Reshaping a minibinder against a DUF4258 protein

The starting design was an 87-residue minibinder that laid its beta strands and a helix against a DUF4258 domain-containing protein. The structures and outcomes below were computed, so treat them as plausible predictions that no experiment has checked.

Target sequence: MAVLKKIHEFGKRNRIEFTHHARLRMYKRGISAEDIRECLLKGRIVESHPNDRPYPSYLLFLEDKYLYTVCAVAETKIYIITAYYP

Starting binder: MREIRLIDADFEGDRLVSLVLVEDGDLVEVRTEDISSSVRSGDVIELTARIGDRESRFRIDLRAHTLTVDDDTFPLSPAAAYSLLRR

This is the structural model for those sequences.
Amino acid sequence: MAVLKKIHEFGKRNRIEFTHHARLRMYKRGISAEDIRECLLKGRIVESHPNDRPYPSYLLFLEDKYLYTVCAVAETKIYIITAYYP
Amino acid sequence: MREIRLIDADFEGDRLVSLVLVEDGDLVEVRTEDISSSVRSGDVIELTARIGDRESRFRIDLRAHTLTVDDDTFPLSPAAAYSLLRR
């Protein structure tokens, strides 16, 4: 619960930072920042990688939009690494 | 033991132009200039690419959901595999 609650909180507070890689992929794939925020707010964790550095990372899936988001959860914000449709 | 996970890959047409990996917990981007060769045969992608000063051979099997790096085989996320099959 703590991790998913933290992800939801960062999504609600819009504490989201997009990496350069993520921005390029989102543009190419037609994924908006609001799509990502929705995935953080309503998606489920389908992979957990707590030992990733510098921060733990997670694969989220938003069923409503069929959207995957890869994120790293830092102390004060979430970094978006990439996102894609299946 | 080495642990490698494929996060994302990108194509220009049929050519693989970048990979994003986690290697032993660290995020690593393999860019086009680091890829010395790549070949796709149906559901299998084979490439040679440099990570830092080290060159490795990669085999991405989209049907079996595996990533092989040199002689070590790792699981490929079903989400990543399905995304790449659509390319």
């Amino acid at each position: 619960m703590a991790v998913l609650k933290k992800i939801h909180e960062f999504g609600k507070r819009n504490r989201i930072e997009f990496t350069h890689h993520a921005r390029l992929r989102m543009y190419k794939r037609g994924i908006s920042a609001e799509d990502i925020r929705e995935c953080l707010l309503k998606g489920r964790i389908v992979e957990s990688h707590p030992n990733d550095r510098p921060y733990p990372s997670y694969l989220l899936f938003l069923e409503d939009k069929y959207l995957y988001t890869v994120c790293a959860v830092a102390e004060t914000k979430i970094y978006i690494i990439t996102a894609y449709y299946p | 033991m080495r642990e490698i996970r494929l996060i994302d890959a990108d194509f220009e047409g049929d050519r693989l132009v970048s990979l994003v990996l986690v290697e032993d917990g660290d995020l690593v981007e393999v860019r086009t200039e680091d890829i010395s060769s790549s070949v796709r045969s149906g559901d299998v992608i084979e490439l040679t690419a440099r990570i830092g000063d080290r060159e490795s051979r990669f085999r991405i099997d989209l049907r079996a959901h595996t990533l092989t790096v040199d002689d070590d085989t790792f699981p490929l996320s079903p989400a990543a595999a399905y995304s790449l099959l659509r390319r």

The binder's first strand ran from the target's His49 and Asp52 to a helix bearing the positively charged Arg25, Lys28 and Arg29. A binder loop paired with the backbone of target Arg53, while the binder's helix rested near target Tyr84. Each round altered the working design, the best binder up to that point.

The first round made p.Arg5Asn/p.Gly25Met. Binder Arg5 had hydrogen-bonded to target His49 and Ser57 and formed a salt bridge with Asp52, while Gly25 paired with the target's Arg53 backbone. The modelled interaction became far weaker, and no reliable pose emerged. Losing arginine's reach and charge may have mattered, as may crowding the loop.

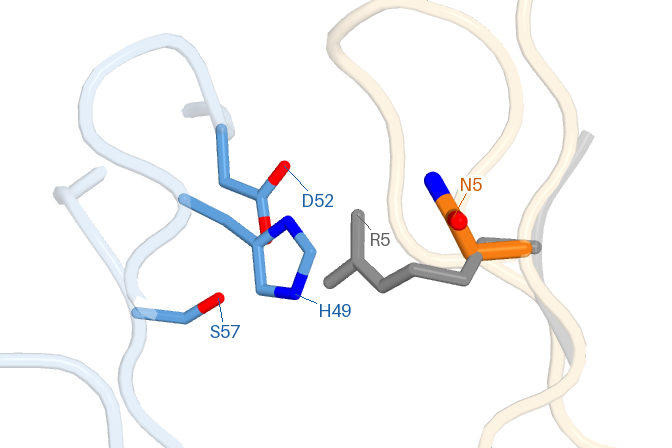
Binder p.Arg5Asn overlaid on the earlier pose near target His49, Asp52 and Ser57, with the old side chain gray, the new one orange and target residues blue. Here and below, any dashes link polar atoms that lie close in one sampled model; the text counts only contacts that most of the models share.

Next, p.Leu27Ile changed a binder residue that lay against target Ile81. The modelled interaction strengthened, and Ile27 was kept. It touched the same partner, though binder Ile7 lost contact with target Val70. Isoleucine's branching may suit the strand and this hydrophobic spot better.

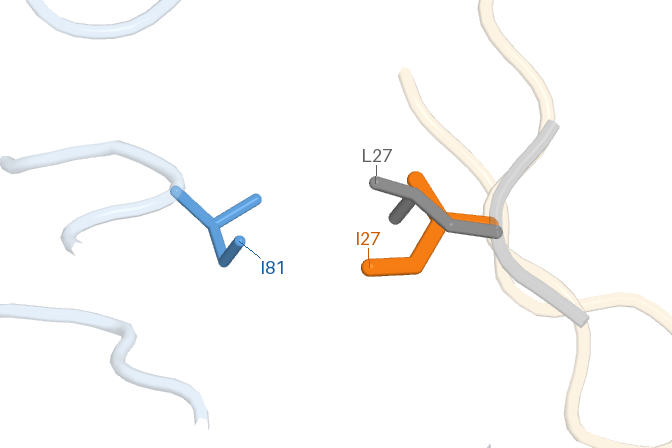
Binder p.Leu27Ile beside target Ile81.

Round three combined p.Phe11Tyr/p.Asp26His/p.Ala79Lys. These binder residues had, respectively, grazed target Lys28, formed a salt bridge with Arg53 and touched Tyr68. The result was a weaker modelled interaction. Tyr11 made a backbone hydrogen bond to Lys28, His26 hydrogen-bonded to Arg53, and Lys79 still met Tyr68, leaving no clear culprit.

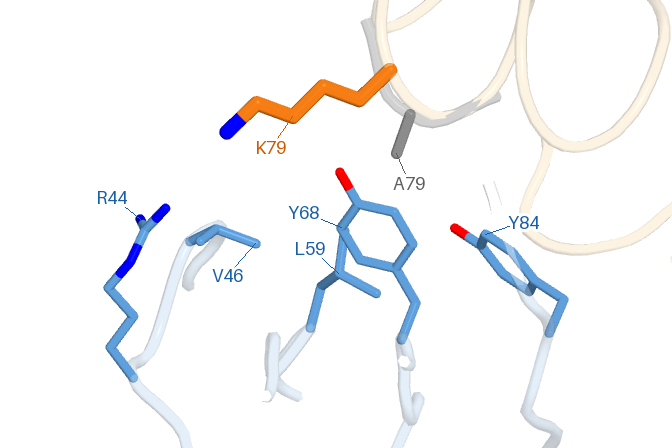
Binder p.Ala79Lys among target Leu59, Tyr68 and Tyr84.

With p.Glu12Asp, round four shortened a binder side chain that had no lasting target contact. The modelled interaction was essentially unchanged, and Glu12 stayed. Aspartate found no partner either.

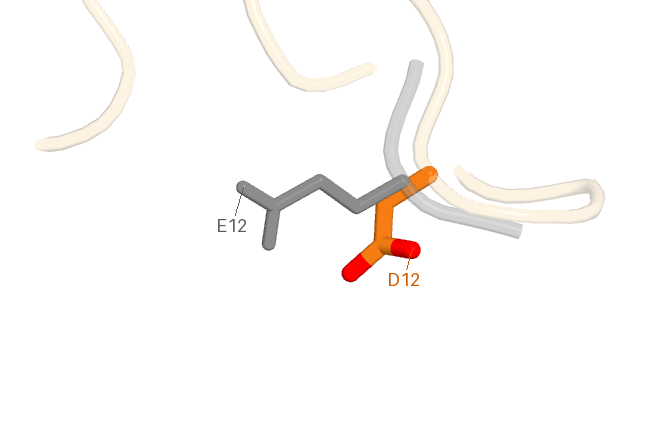
Binder p.Glu12Asp, with no target residue close enough to show.

In round five, p.Asp10Phe/p.Asp26Asn removed the binder's salt bridges from Asp10 to target Arg25 and Lys28, and from Asp26 to Arg53. The modelled interaction grew stronger, and both substitutions joined the working design. Phe10 lay across target Leu24, Arg25 and Lys28, while Asn26 hydrogen-bonded to Arg53. Binder Asp8 and Ser18 gained contacts with target His21, although bonds to Arg29 were lost. Arginine and lysine have long hydrocarbon stems that a ring can cover, which may explain the gain, but neither substitution was tried alone.

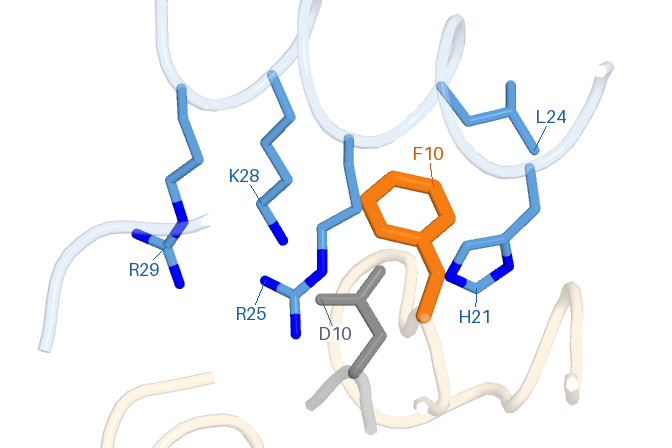
Binder p.Asp10Phe beside target Leu24, Arg25 and Lys28.

Round six brought p.Arg5His/p.Ile27Phe/p.Ala79Leu. Binder Arg5 had held target His49 and Asp52, Ile27 had nestled against Asp52, Arg53 and Ile81, and Ala79 had brushed Glu47, Leu59 and Tyr84. The modelled interaction weakened sharply, without a dependable pose. A lost salt bridge and added bulk were both possible causes.

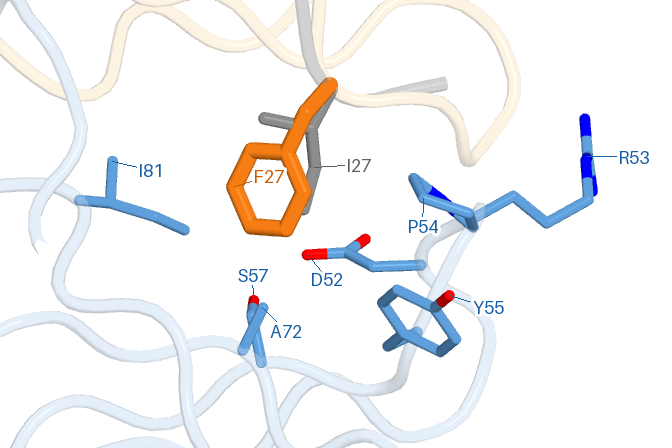
Binder p.Ile27Phe overlaid on the earlier pose near target Asp52, Arg53 and Ile81.

Round seven made p.Arg5Leu alone, replacing the binder's link to target His49 and Asp52. Again the modelled interaction was much weaker and the placement uncertain. Leucine can form neither the side-chain hydrogen bond nor the salt bridge, suggesting that this arginine anchored the interface.

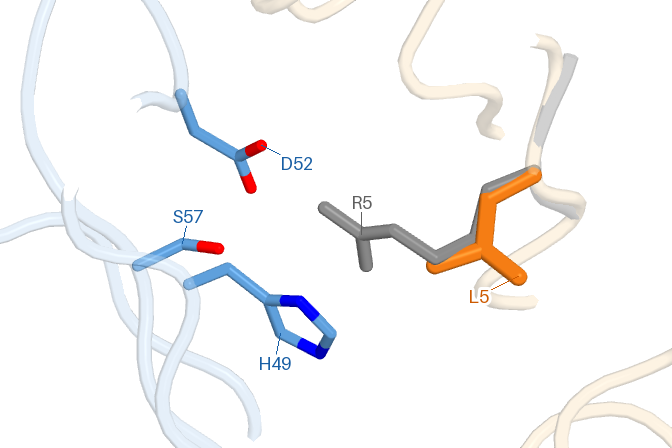
Binder p.Arg5Leu overlaid on the earlier pose near target His49, Asp52 and Ser57.

Then came p.Ala9Asp, where the binder's backbone hydrogen-bonded to target Arg25. A large weakening of the modelled interaction followed. That bond survived, but binder Glu29 lost its hydrogen bond to target His20, and binder Ser83 left target Tyr84. Local contacts did not explain the drop, though aspartate is generally a poor strand former.

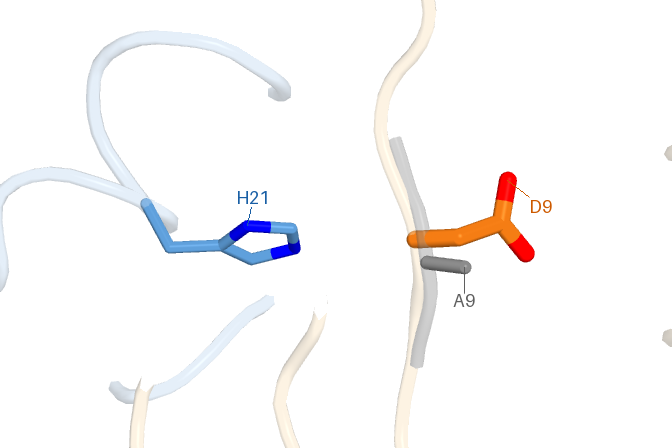
Binder p.Ala9Asp near target His21.

In round nine, p.Arg87Gln changed the binder's terminal residue, which only skimmed target Arg25 and Arg29. The modelled interaction got stronger, so Gln87 was carried forward. Its contacts were just as faint, but removing a positive charge beside those arginines may have eased repulsion.

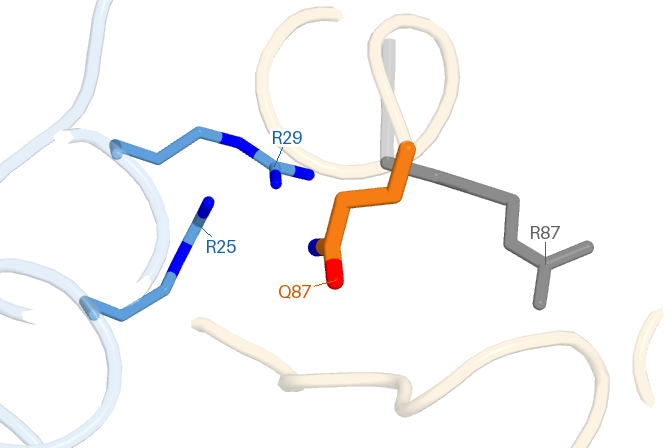
Binder p.Arg87Gln near target Arg25 and Arg29.

Round ten introduced p.Val20Arg where the binder's valine sat against target His21 and Ile81. This left the modelled interaction far weaker, with no trustworthy pose. A long, charged side chain probably could not fit this compact, partly hydrophobic site.

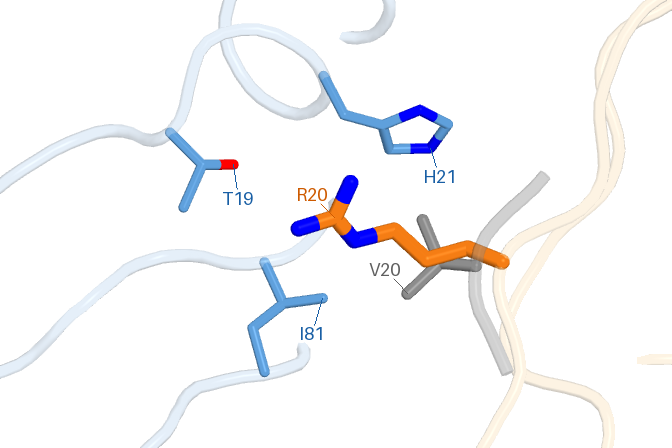
Binder p.Val20Arg by target Thr19, His21 and Ile81.

Round eleven joined p.Phe10His/p.Ile27Ser/p.Gln87Arg. Binder Phe10 had covered target Leu24, Arg25 and Lys28, Ile27 had touched Asp52, Arg53 and Ile81, and Gln87 had grazed Arg25 and Arg29. The modelled interaction weakened greatly. His10 kept the ring contacts, and both it and the Arg87 backbone hydrogen-bonded to Arg25. Ser27 bonded to the Arg53 backbone but gave up the packing. The extra hydrogen bonds apparently could not offset lost hydrophobic contact, restored positive charge, or both.

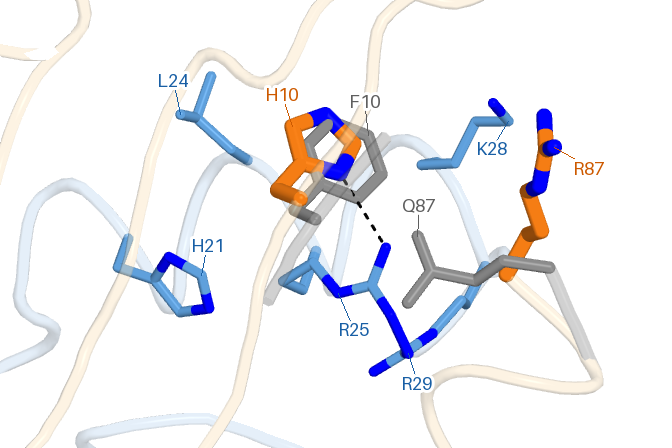
Binder p.Phe10His/p.Gln87Arg along target Leu24, Arg25, Lys28 and Arg29.

For p.Asp8Gln/p.Phe10Tyr in round twelve, binder Asp8 had hydrogen-bonded to target His21 and Thr82 and formed a salt bridge with Arg25, beside Phe10's patch on the target helix. The pair produced a much weaker modelled interaction. Gln8 hydrogen-bonded to the same partners and Tyr10 covered the same patch. The missing negative charge was a likely cause, although tyrosine's hydroxyl could not be ruled out.

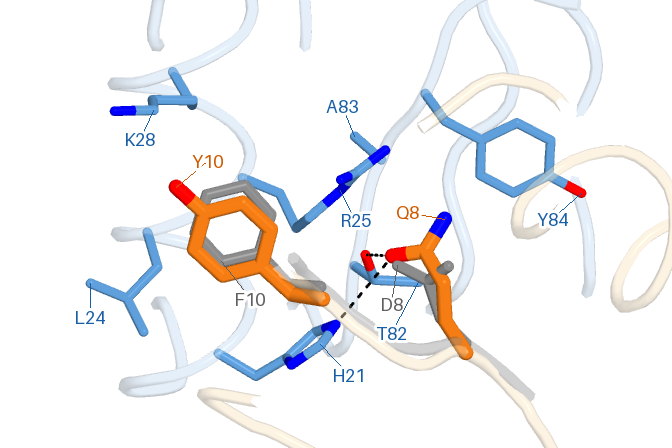
Binder p.Asp8Gln/p.Phe10Tyr near target His21, Arg25, Lys28 and Thr82.

Round thirteen tried p.Arg5Met/p.Arg31Lys/p.Ala79Tyr. Binder Arg5 had engaged target His49 and Asp52, Arg31 had touched His20, and Ala79 had made a backbone hydrogen bond to Tyr84. The modelled interaction came out far weaker. Met5 had no stable partner, Lys31 stayed on His20, and Tyr79 reached target His49, Ser57, Tyr58, Leu59 and Val70. Other contacts shifted too, suggesting a rearrangement that failed to make up for the arginine at position 5.

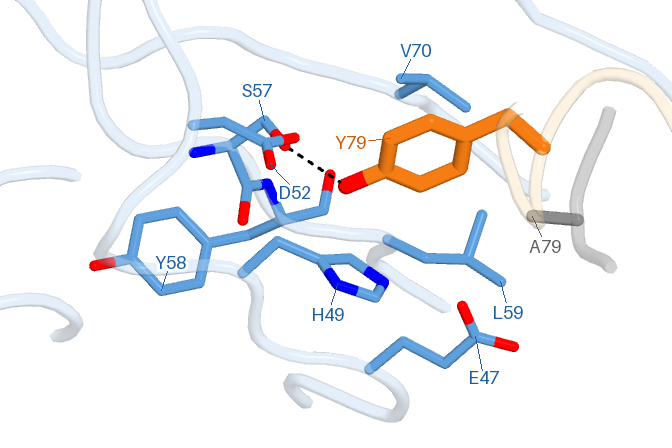
Binder p.Ala79Tyr near target His49, Ser57, Leu59 and Val70, with the old binder overlaid on the new pose.

Round fourteen isolated p.Ile27Phe, at the binder's contact with target Asp52, Arg53 and Ile81. The modelled interaction got weaker. The ring kept the backbone pairing with Arg53 but packed against Ser57 instead, while binder Ile7 lost target Ile81 and binder Ala79 lost its bond to Tyr84. Phenylalanine was probably too bulky here.

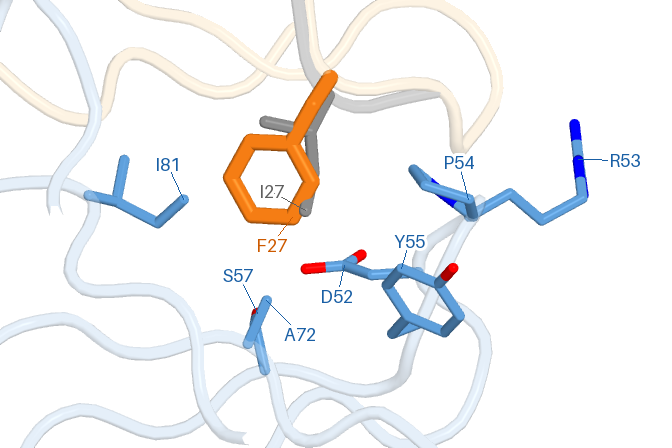
Binder p.Ile27Phe among target Asp52, Arg53, Ser57 and Ile81.

Next, p.Leu84Ile altered a binder helix residue with no consistent target partner. The modelled interaction held about level, and the substitution was set aside. Isoleucine only brushed target Arg25, probably too lightly to matter.

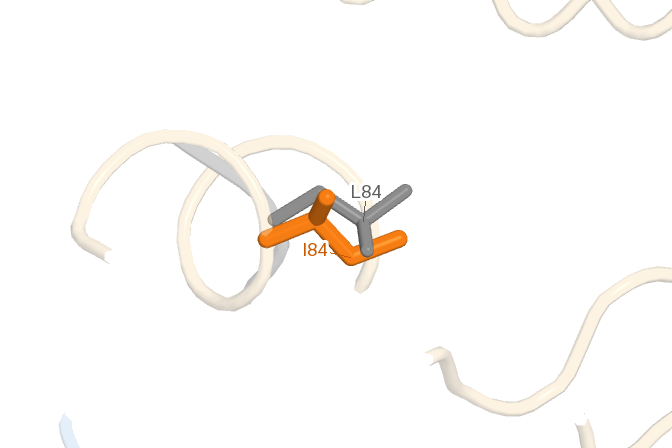
Binder p.Leu84Ile, with no target residue within drawing distance.

In round sixteen, p.Gly25Ala added a methyl group where the binder's loop paired with the target's Arg53 backbone. Little changed in the modelled interaction, and glycine remained. The pairing survived, suggesting room for a small side chain. Binder Arg31 gained a hydrogen bond to target His20, while Asn26 lost its bond to Arg53.

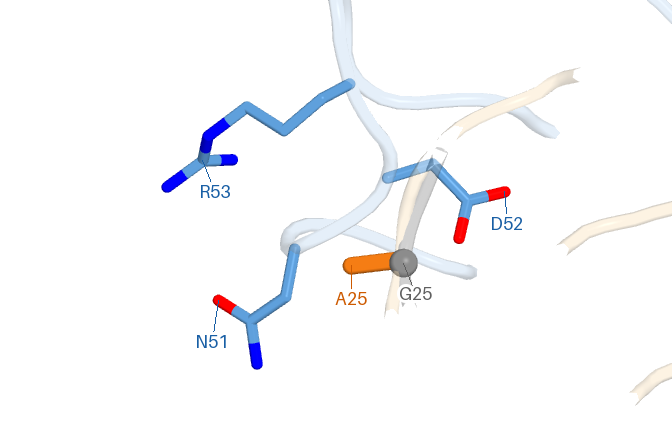
Binder p.Gly25Ala beside target Asn51, Asp52 and Arg53.

Round seventeen made p.Tyr82Ala/p.Leu84Ile/p.Arg86Ser. Of these binder residues, only Arg86 had steadily touched the target, packing against Pro86 and bonding to its backbone. The modelled interaction became stronger, and all three were kept. Ala82 and Ile84 stayed clear of the target. Ser86 still touched Pro86, bonded to the target's Tyr85 backbone and used its own backbone to reach Arg29, while binder Ser83 gained a bond to target Arg25. Less positive charge near those arginines may have helped, but the credit could not be assigned.

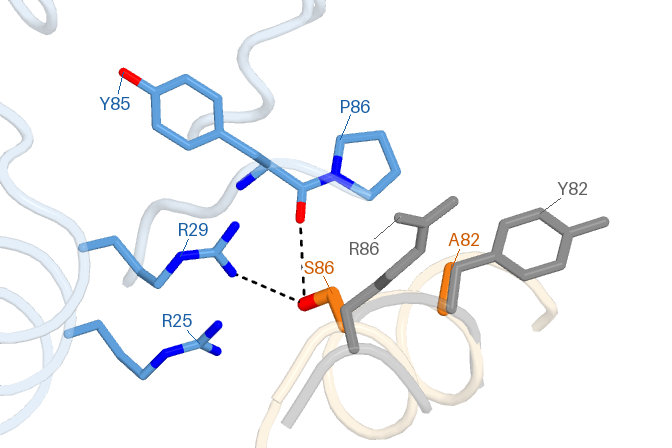
Binder p.Arg86Ser/p.Tyr82Ala near target Arg25, Arg29, Tyr85 and Pro86.

That design was the best overall, with a confidently predicted interface and a far stronger modelled interaction than the start. It carried p.Asp10Phe/p.Asp26Asn/p.Leu27Ile/p.Tyr82Ala/p.Leu84Ile/p.Arg86Ser/p.Arg87Gln.

Final binder: MREIRLIDAFFEGDRLVSLVLVEDGNIVEVRTEDISSSVRSGDVIELTARIGDRESRFRIDLRAHTLTVDDDTFPLSPAAAASILSQ

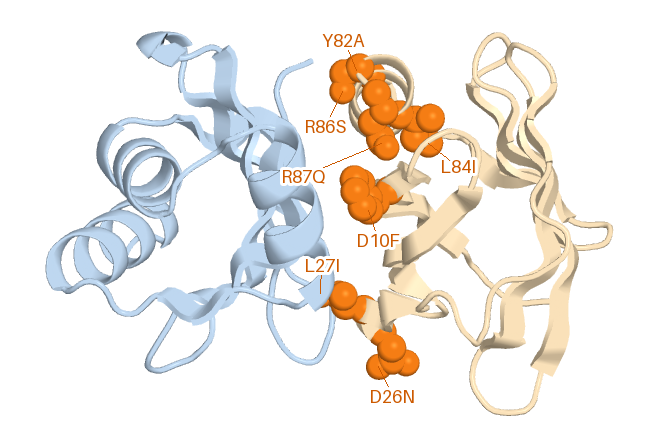
The final complex, with the target pale blue, the binder pale orange and side chains changed from the start shown as orange spheres.

For this target, the predictions favor a binder with arginine at position 5, reaching target His49 and Asp52, and compact hydrophobic residues, Val20 and Ile27, against target Ile81. They support backbone pairing with target Arg53 and a neutral residue at binder position 87, near target Arg25 and Arg29. With less certainty, since these changed only in combinations, they favor binder Asp8 beside target Arg25, Phe10 across the target helix, Asn26 by Arg53 and small residues at 79 and 86. They argue against replacing binder Arg5, or placing aspartate at 9, arginine at 20 or phenylalanine at 27.